The target, a bacterial pleckstrin homology domain-containing protein from Actinomycetota, posed a problem of mixed chemistry. Its site combined nonpolar helical side chains, several basic residues and a strand offering backbone hydrogen bonds, all to be met by a 67-residue minibinder. Nothing was measured: the structures and all effects on binding were computed by a model.

Target sequence: MDLFARTFLPAATDAGLDMPAISRHLPVFRRCLGADTVLLVSRCTRPDRPLSGEHVLVLSRHRLVVTHESRLVHKLRLHLDAPIHELADVRWTPDALLTSVELAATAIDGIRERFTLKVRHPELVWHLDELFGQIFTRSLANAA

Starting binder: NPPPKSREHDFNWDFDWDEFDRLVRKYLAGELDEAEFQAFAARQVAKADITLETIEILFEFRVQFLQ

Modelled complex:
């Protein structure tokens, strides 16, 4: 089992994906992320498209990848697949009361992407805040 | 270069999760024949959008999870 699978499968389980869902998403994320270490798997929604339903977000040190699944039409869509260094104006807003973090970033095509990540415990909100600071602030420091 | 709509991926509804679970439990009991697993995997690959590699990864993970 390679490094991607060893980090993705536990993180996806912790995010609440069951085995059928994992089986559908794993090949797509593997193609996007290769052998990279998975730092986060989260179920999320898009506040600008509240009826679009649930998405799955995966973060590595190098890429942000988001999928969306429609069980009605049996399709899984790659919504976003971007290197971290191509994301501009990255912001995140922790909310321990709602146990969520809103993540926003501008993709290279100029489209502003916004995701609401819900976590099960308030302390995980601060772990996400720290993680996003390490990933996104480090990229800005290197550009300077 | 694949077109932008190639980012859509059909997923299988026909994967036999009951048989998958049965084979995992048979493996944990020390009773799973490699030929039986390969025949199952070949049937899933033939009818679903899944690879042998993915089946093997999921099987290994499930075995570890149930131990």

Each mutant carried one swap in the binder and was compared with the incumbent, the best design up to that point.

## Mutant 1: E8→K

Binder loop residue E8 formed a salt bridge with target R77. The lysine mutant was inferior by the score and was set aside. It could not be placed reliably on the target, but replacing R77's acidic partner with a like charge probably contributed.

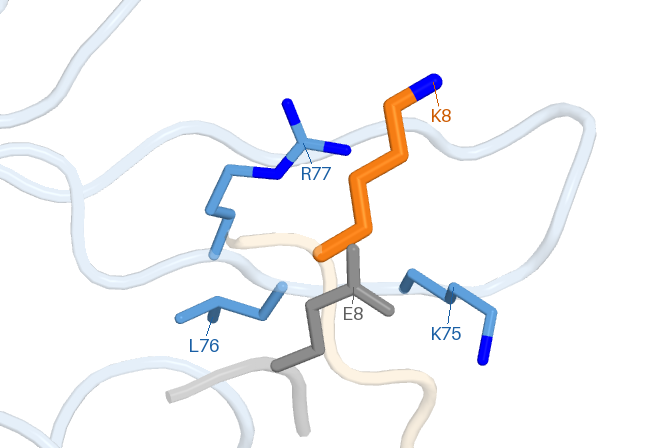
E8→K laid onto the earlier pose, with the old side chain gray, the new one orange, and target K75, L76 and R77 blue. Each close-up shows one of several predicted models, with close polar atoms joined by dashes; only those that persist from model to model count as bonds in the text.

## Mutant 2: E8→L

The same partner of target R77 became leucine. Predicted affinity fell, and E8 stayed. Leucine only grazed target L78, suggesting that the lost salt bridge was a cost common to both swaps.

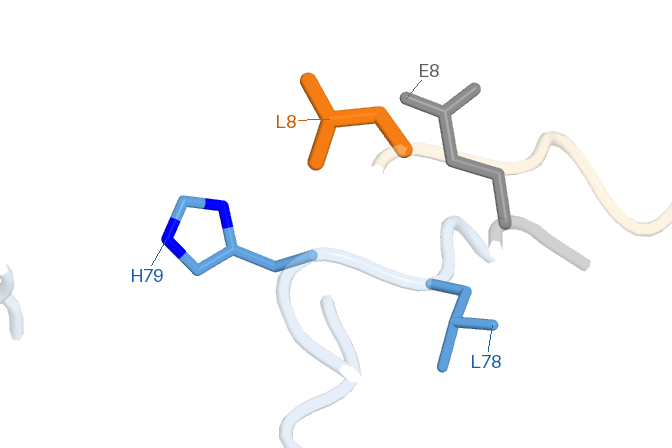
E8→L near target L78 and H79, with the old binder laid onto the new pose.

## Mutant 3: T54→D

T54, in the binder's third helix, lightly brushed target L26 and P27. Predicted affinity rose sharply with aspartate, and this mutant became the incumbent.

D54 packed against both residues and formed a salt bridge with target R30, a plausible source of the gain. The pose also shifted: binder R7 gained salt bridges to target D109 and E113 and contact with I111, while binder D10 lost its bridge to target K75 and binder L58 left target M19. The benefit may therefore have extended beyond the R30 pairing.

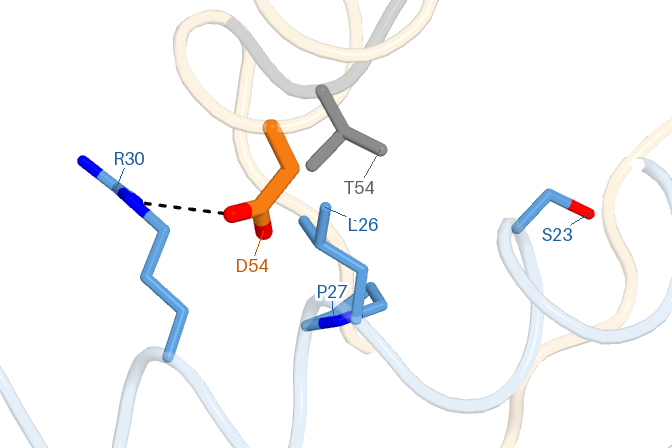
T54→D with target S23, L26, P27 and R30.

## Mutant 4: W17→F

In the binder's first helix, W17 rested on target M19, P20 and S23. Phenylalanine was predicted to stabilize the complex and was carried forward. It kept the M19 and P20 contacts, and binder L58 returned to M19, so the smaller ring may have let the helices settle more snugly.

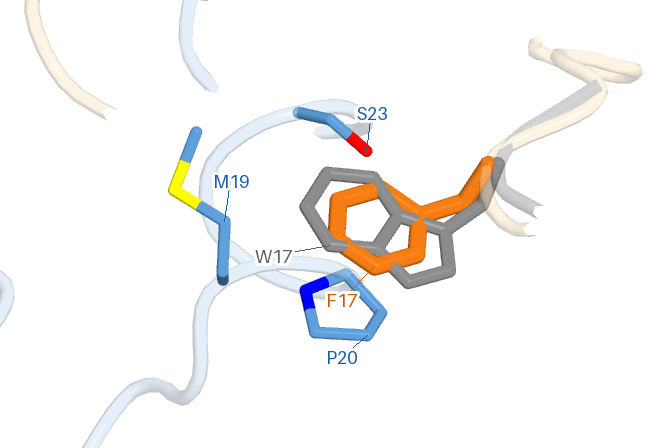
W17→F with target M19, P20 and S23.

## Mutant 5: L58→R

L58, in the binder's third helix, nestled among target M19, I22, S23 and L26. Arginine was far inferior by the score and was rejected. No dependable pose emerged; a long, charged side chain presumably fitted this largely nonpolar patch poorly.

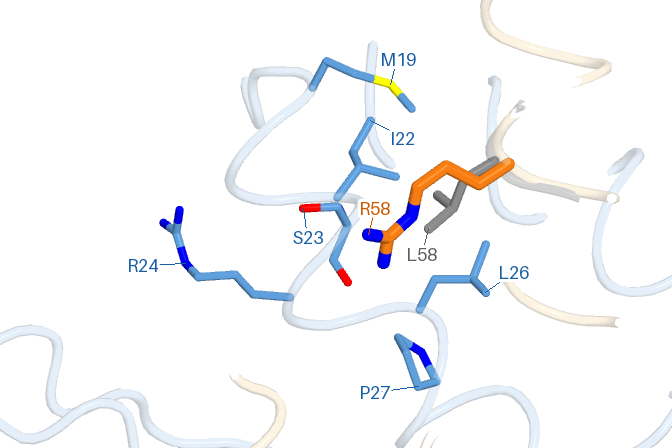
L58→R laid onto the earlier pose, with target M19, I22, S23 and L26.

## Mutant 6: F11→Y

Binder strand residue F11 by now lay against target V28 and L78, its backbone hydrogen-bonded to that of L76. Predicted affinity hardly changed with tyrosine, so F11 remained. Y11 preserved these interactions and reached target R31, but the hydroxyl apparently added little.

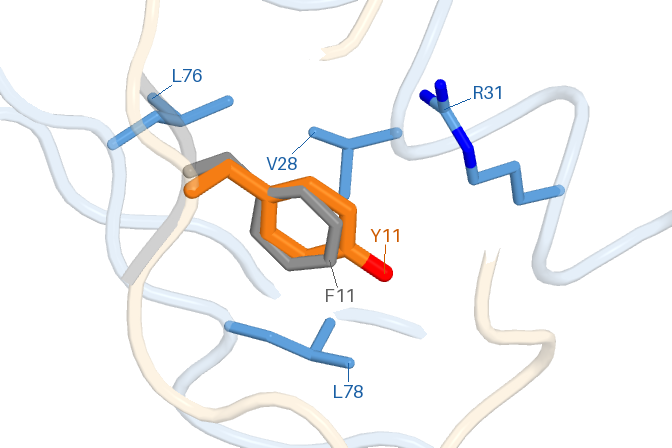
F11→Y with target V28, R31, L76 and L78.

## Mutant 7: P4→R

Binder loop residue P4 had no persistent target contact. The arginine mutant was comparable by the score and was not kept. Its salt bridge to target E86 may have been offset by repulsion from nearby target R63.

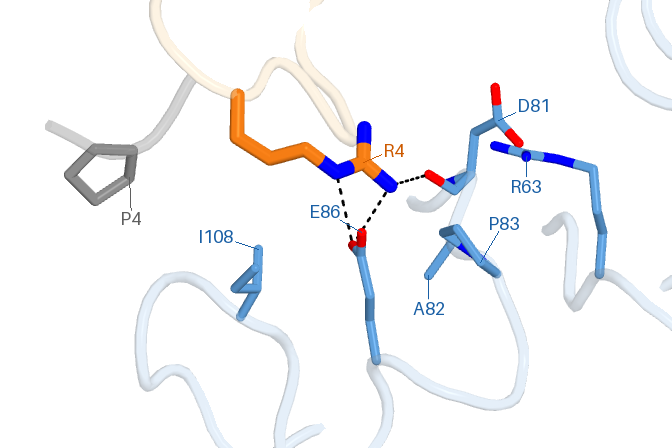
P4→R near target R63 and E86, with the old binder laid onto the new pose.

## Mutant 8: W13→T

Binder loop residue W13 spread across target R24, E69, R71, H74, K75 and L76, hydrogen-bonding to the backbones of H74 and K75. The threonine mutant was superior by the score and became the incumbent.

T13 retained packing with R24 and L76 and the backbone pairing with H74, and added a hydrogen bond to the H74 backbone. Elsewhere, binder R7 lost target D109, I111 and E113. A small polar residue may have suited this strand edge and its charged surroundings better than a bulky indole, despite covering less surface.

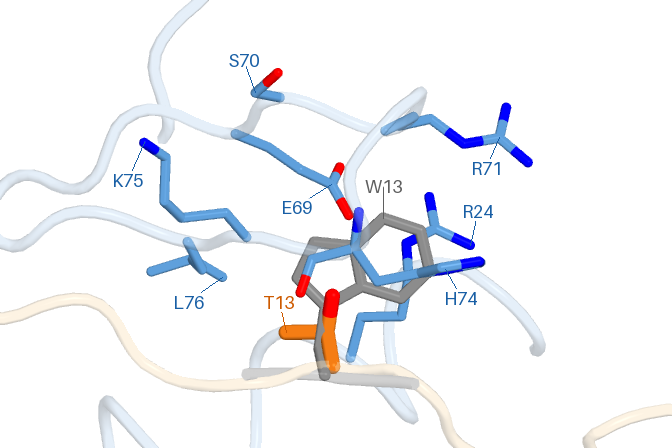
W13→T with target R24, E69, R71, H74, K75 and L76.

## Mutant 9: R62→E

R62, in the binder's third helix, leaned on target M19. Reversing its charge left predicted affinity about level, and R62 was retained. Glutamate also touched M19, suggesting that charge mattered little here. Binder H9 gained packing with target L78, while binder L58 lost M19.

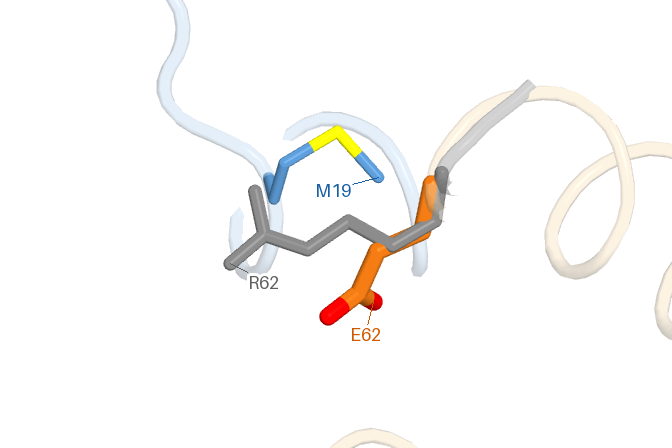
R62→E with target M19.

## Mutant 10: H9→I

Binder loop residue H9 made only glancing contact with target L76, R77 and L78. Isoleucine was predicted neither to stabilize nor to destabilize the complex and was not adopted. Its backbone paired with that of L78, and binder R7 engaged target H79, D109 and I111. The contacts did not explain the absence of a gain.

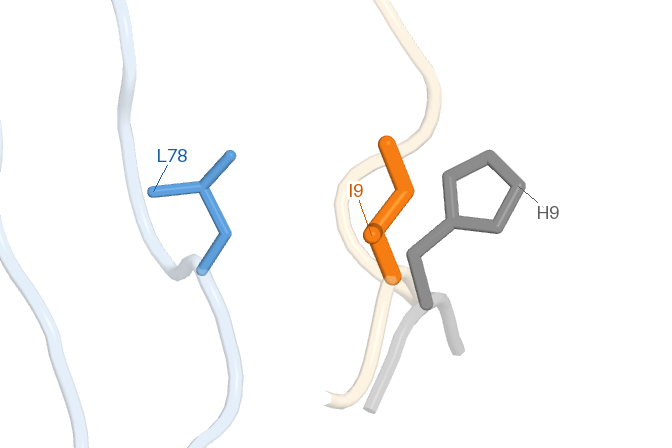
H9→I with target L78.

## Mutant 11: L58→P

Proline replaced the binder leucine seated against target M19, I22, S23 and L26. Predicted affinity fell steeply, and the incumbent stood. The mutant's placement was uncertain. Like arginine, proline probably forfeited leucine's nonpolar fit, and, lacking a backbone amide hydrogen, it may also have distorted the helix.

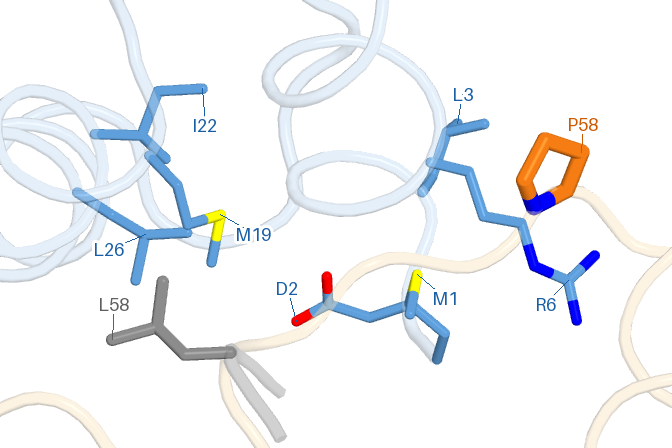
L58→P laid onto the earlier pose, with target M19, I22 and L26 among the residues drawn.

## Mutant 12: E53→Y

E53, in the binder's third helix, formed a salt bridge with target R30 but lay near the like charge of target D2. Tyrosine roughly tied by the score and was not retained. It packed against both and hydrogen-bonded to D2, perhaps relieving enough repulsion to balance the lost bridge.

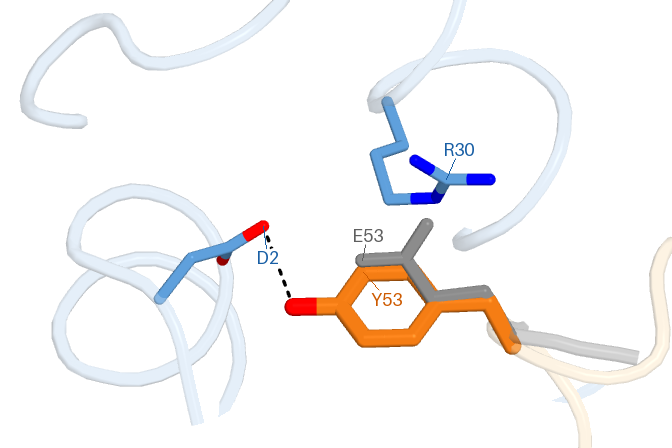
E53→Y with target D2 and R30.

## Mutant 13: D49→Y

Binder loop residue D49 skimmed target P27. The swap had little effect on predicted affinity, so aspartate stayed. Tyrosine covered target P27, V28 and R31, but binder L58 lost target M19 and L26, possibly cancelling the benefit.

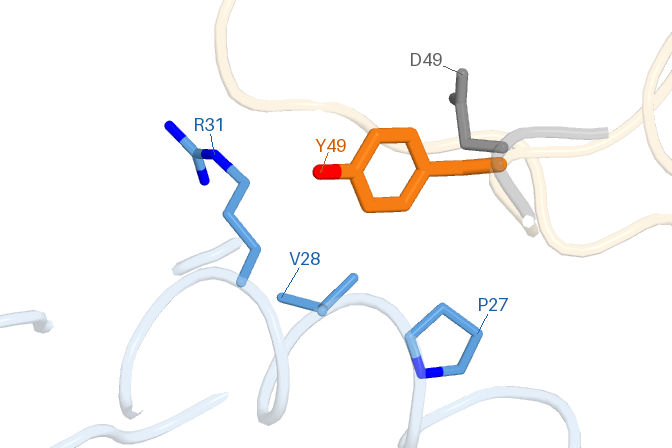
D49→Y with target P27, V28 and R31.

## Mutant 14: E60→R

In the binder's third helix, E60 lay against target M1. The complex was predicted to be about as stable with arginine, and the incumbent was unchanged. R60 scarcely reached M1, suggesting that this contact contributed little.

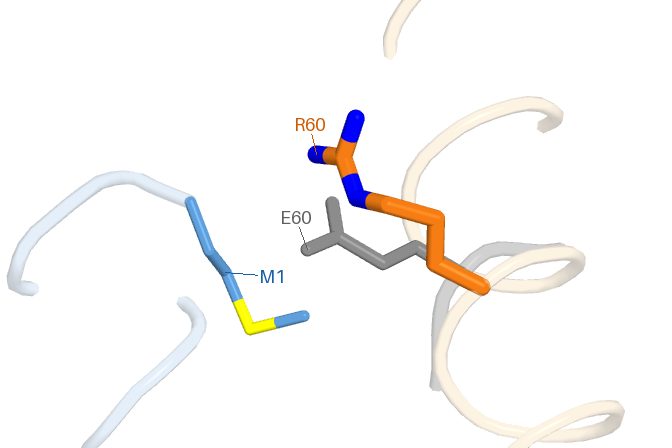
E60→R with target M1.

## Mutant 15: D10→I

Binder strand residue D10 formed salt bridges with target K75 and R77. Predicted affinity held steady with isoleucine, which was not carried forward. I10 lost the bridges but still packed against K75, while binder R7 regained its bridge to target D109. That pairing, or isoleucine's preference for strands, may have compensated.

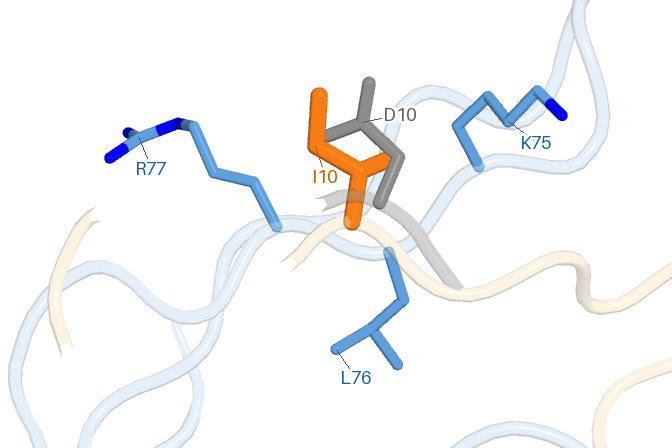
D10→I with target K75, L76 and R77.

## Mutant 16: R7→F

In the incumbent, binder loop residue R7 had only marginal contact with target L78. Phenylalanine was neither superior nor inferior by the score, and R7 remained. The ring was just as loosely engaged with L78, consistent with a peripheral position.

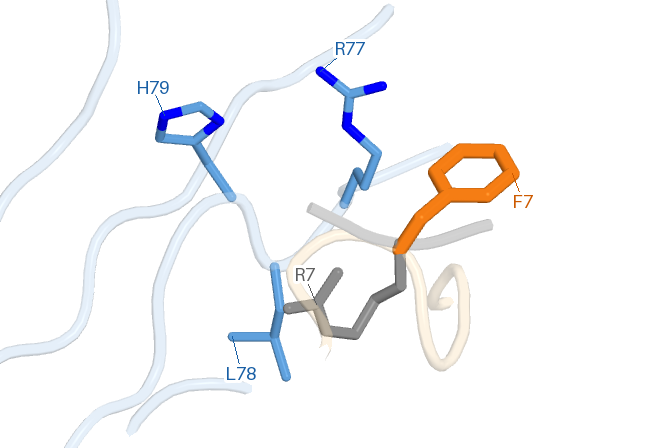
R7→F with target R77, L78 and H79.

## The best design and the site's preferences

The highest-ranked design combined T54→D, W17→F and W13→T. It was far superior to the start by the score, and its interface was predicted with confidence.

Final binder: NPPPKSREHDFNTDFDFDEFDRLVRKYLAGELDEAEFQAFAARQVAKADITLEDIEILFEFRVQFLQ

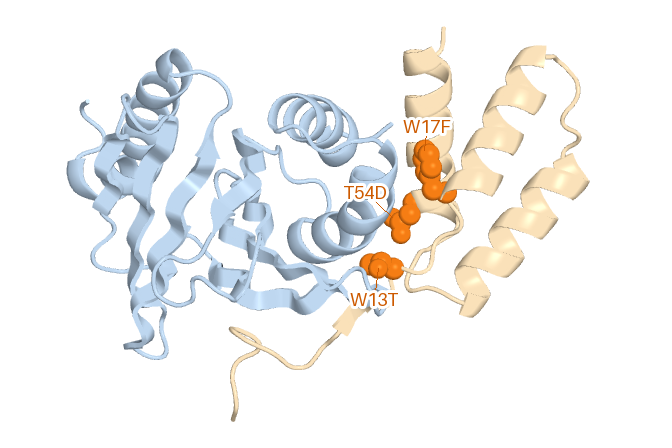
The whole final complex, with the target pale blue, the binder pale orange and the side chains changed from the start as orange spheres.

The predictions favored a binder that joined nonpolar helical packing to a well-placed acid. Leucine at binder position 58 covered the patch around target M19, I22 and L26, with binder F17 and F61 also meeting M19. Aspartate at binder position 54, beside target R30, gave the largest predicted gain. Along the target strand, binder F11 and T13 made backbone hydrogen bonds to L76 and H74. Either phenylalanine or tyrosine served at 11, while threonine at 13 and phenylalanine at 17 each outranked tryptophan.

Swaps at binder positions 4, 7, 9, 10, 49, 53, 60 and 62 made little predicted difference, even when they added contacts. The predictions argued against lysine or leucine in place of binder E8, although these were tested only before the pose shifted, and most strongly against arginine or proline in place of binder L58.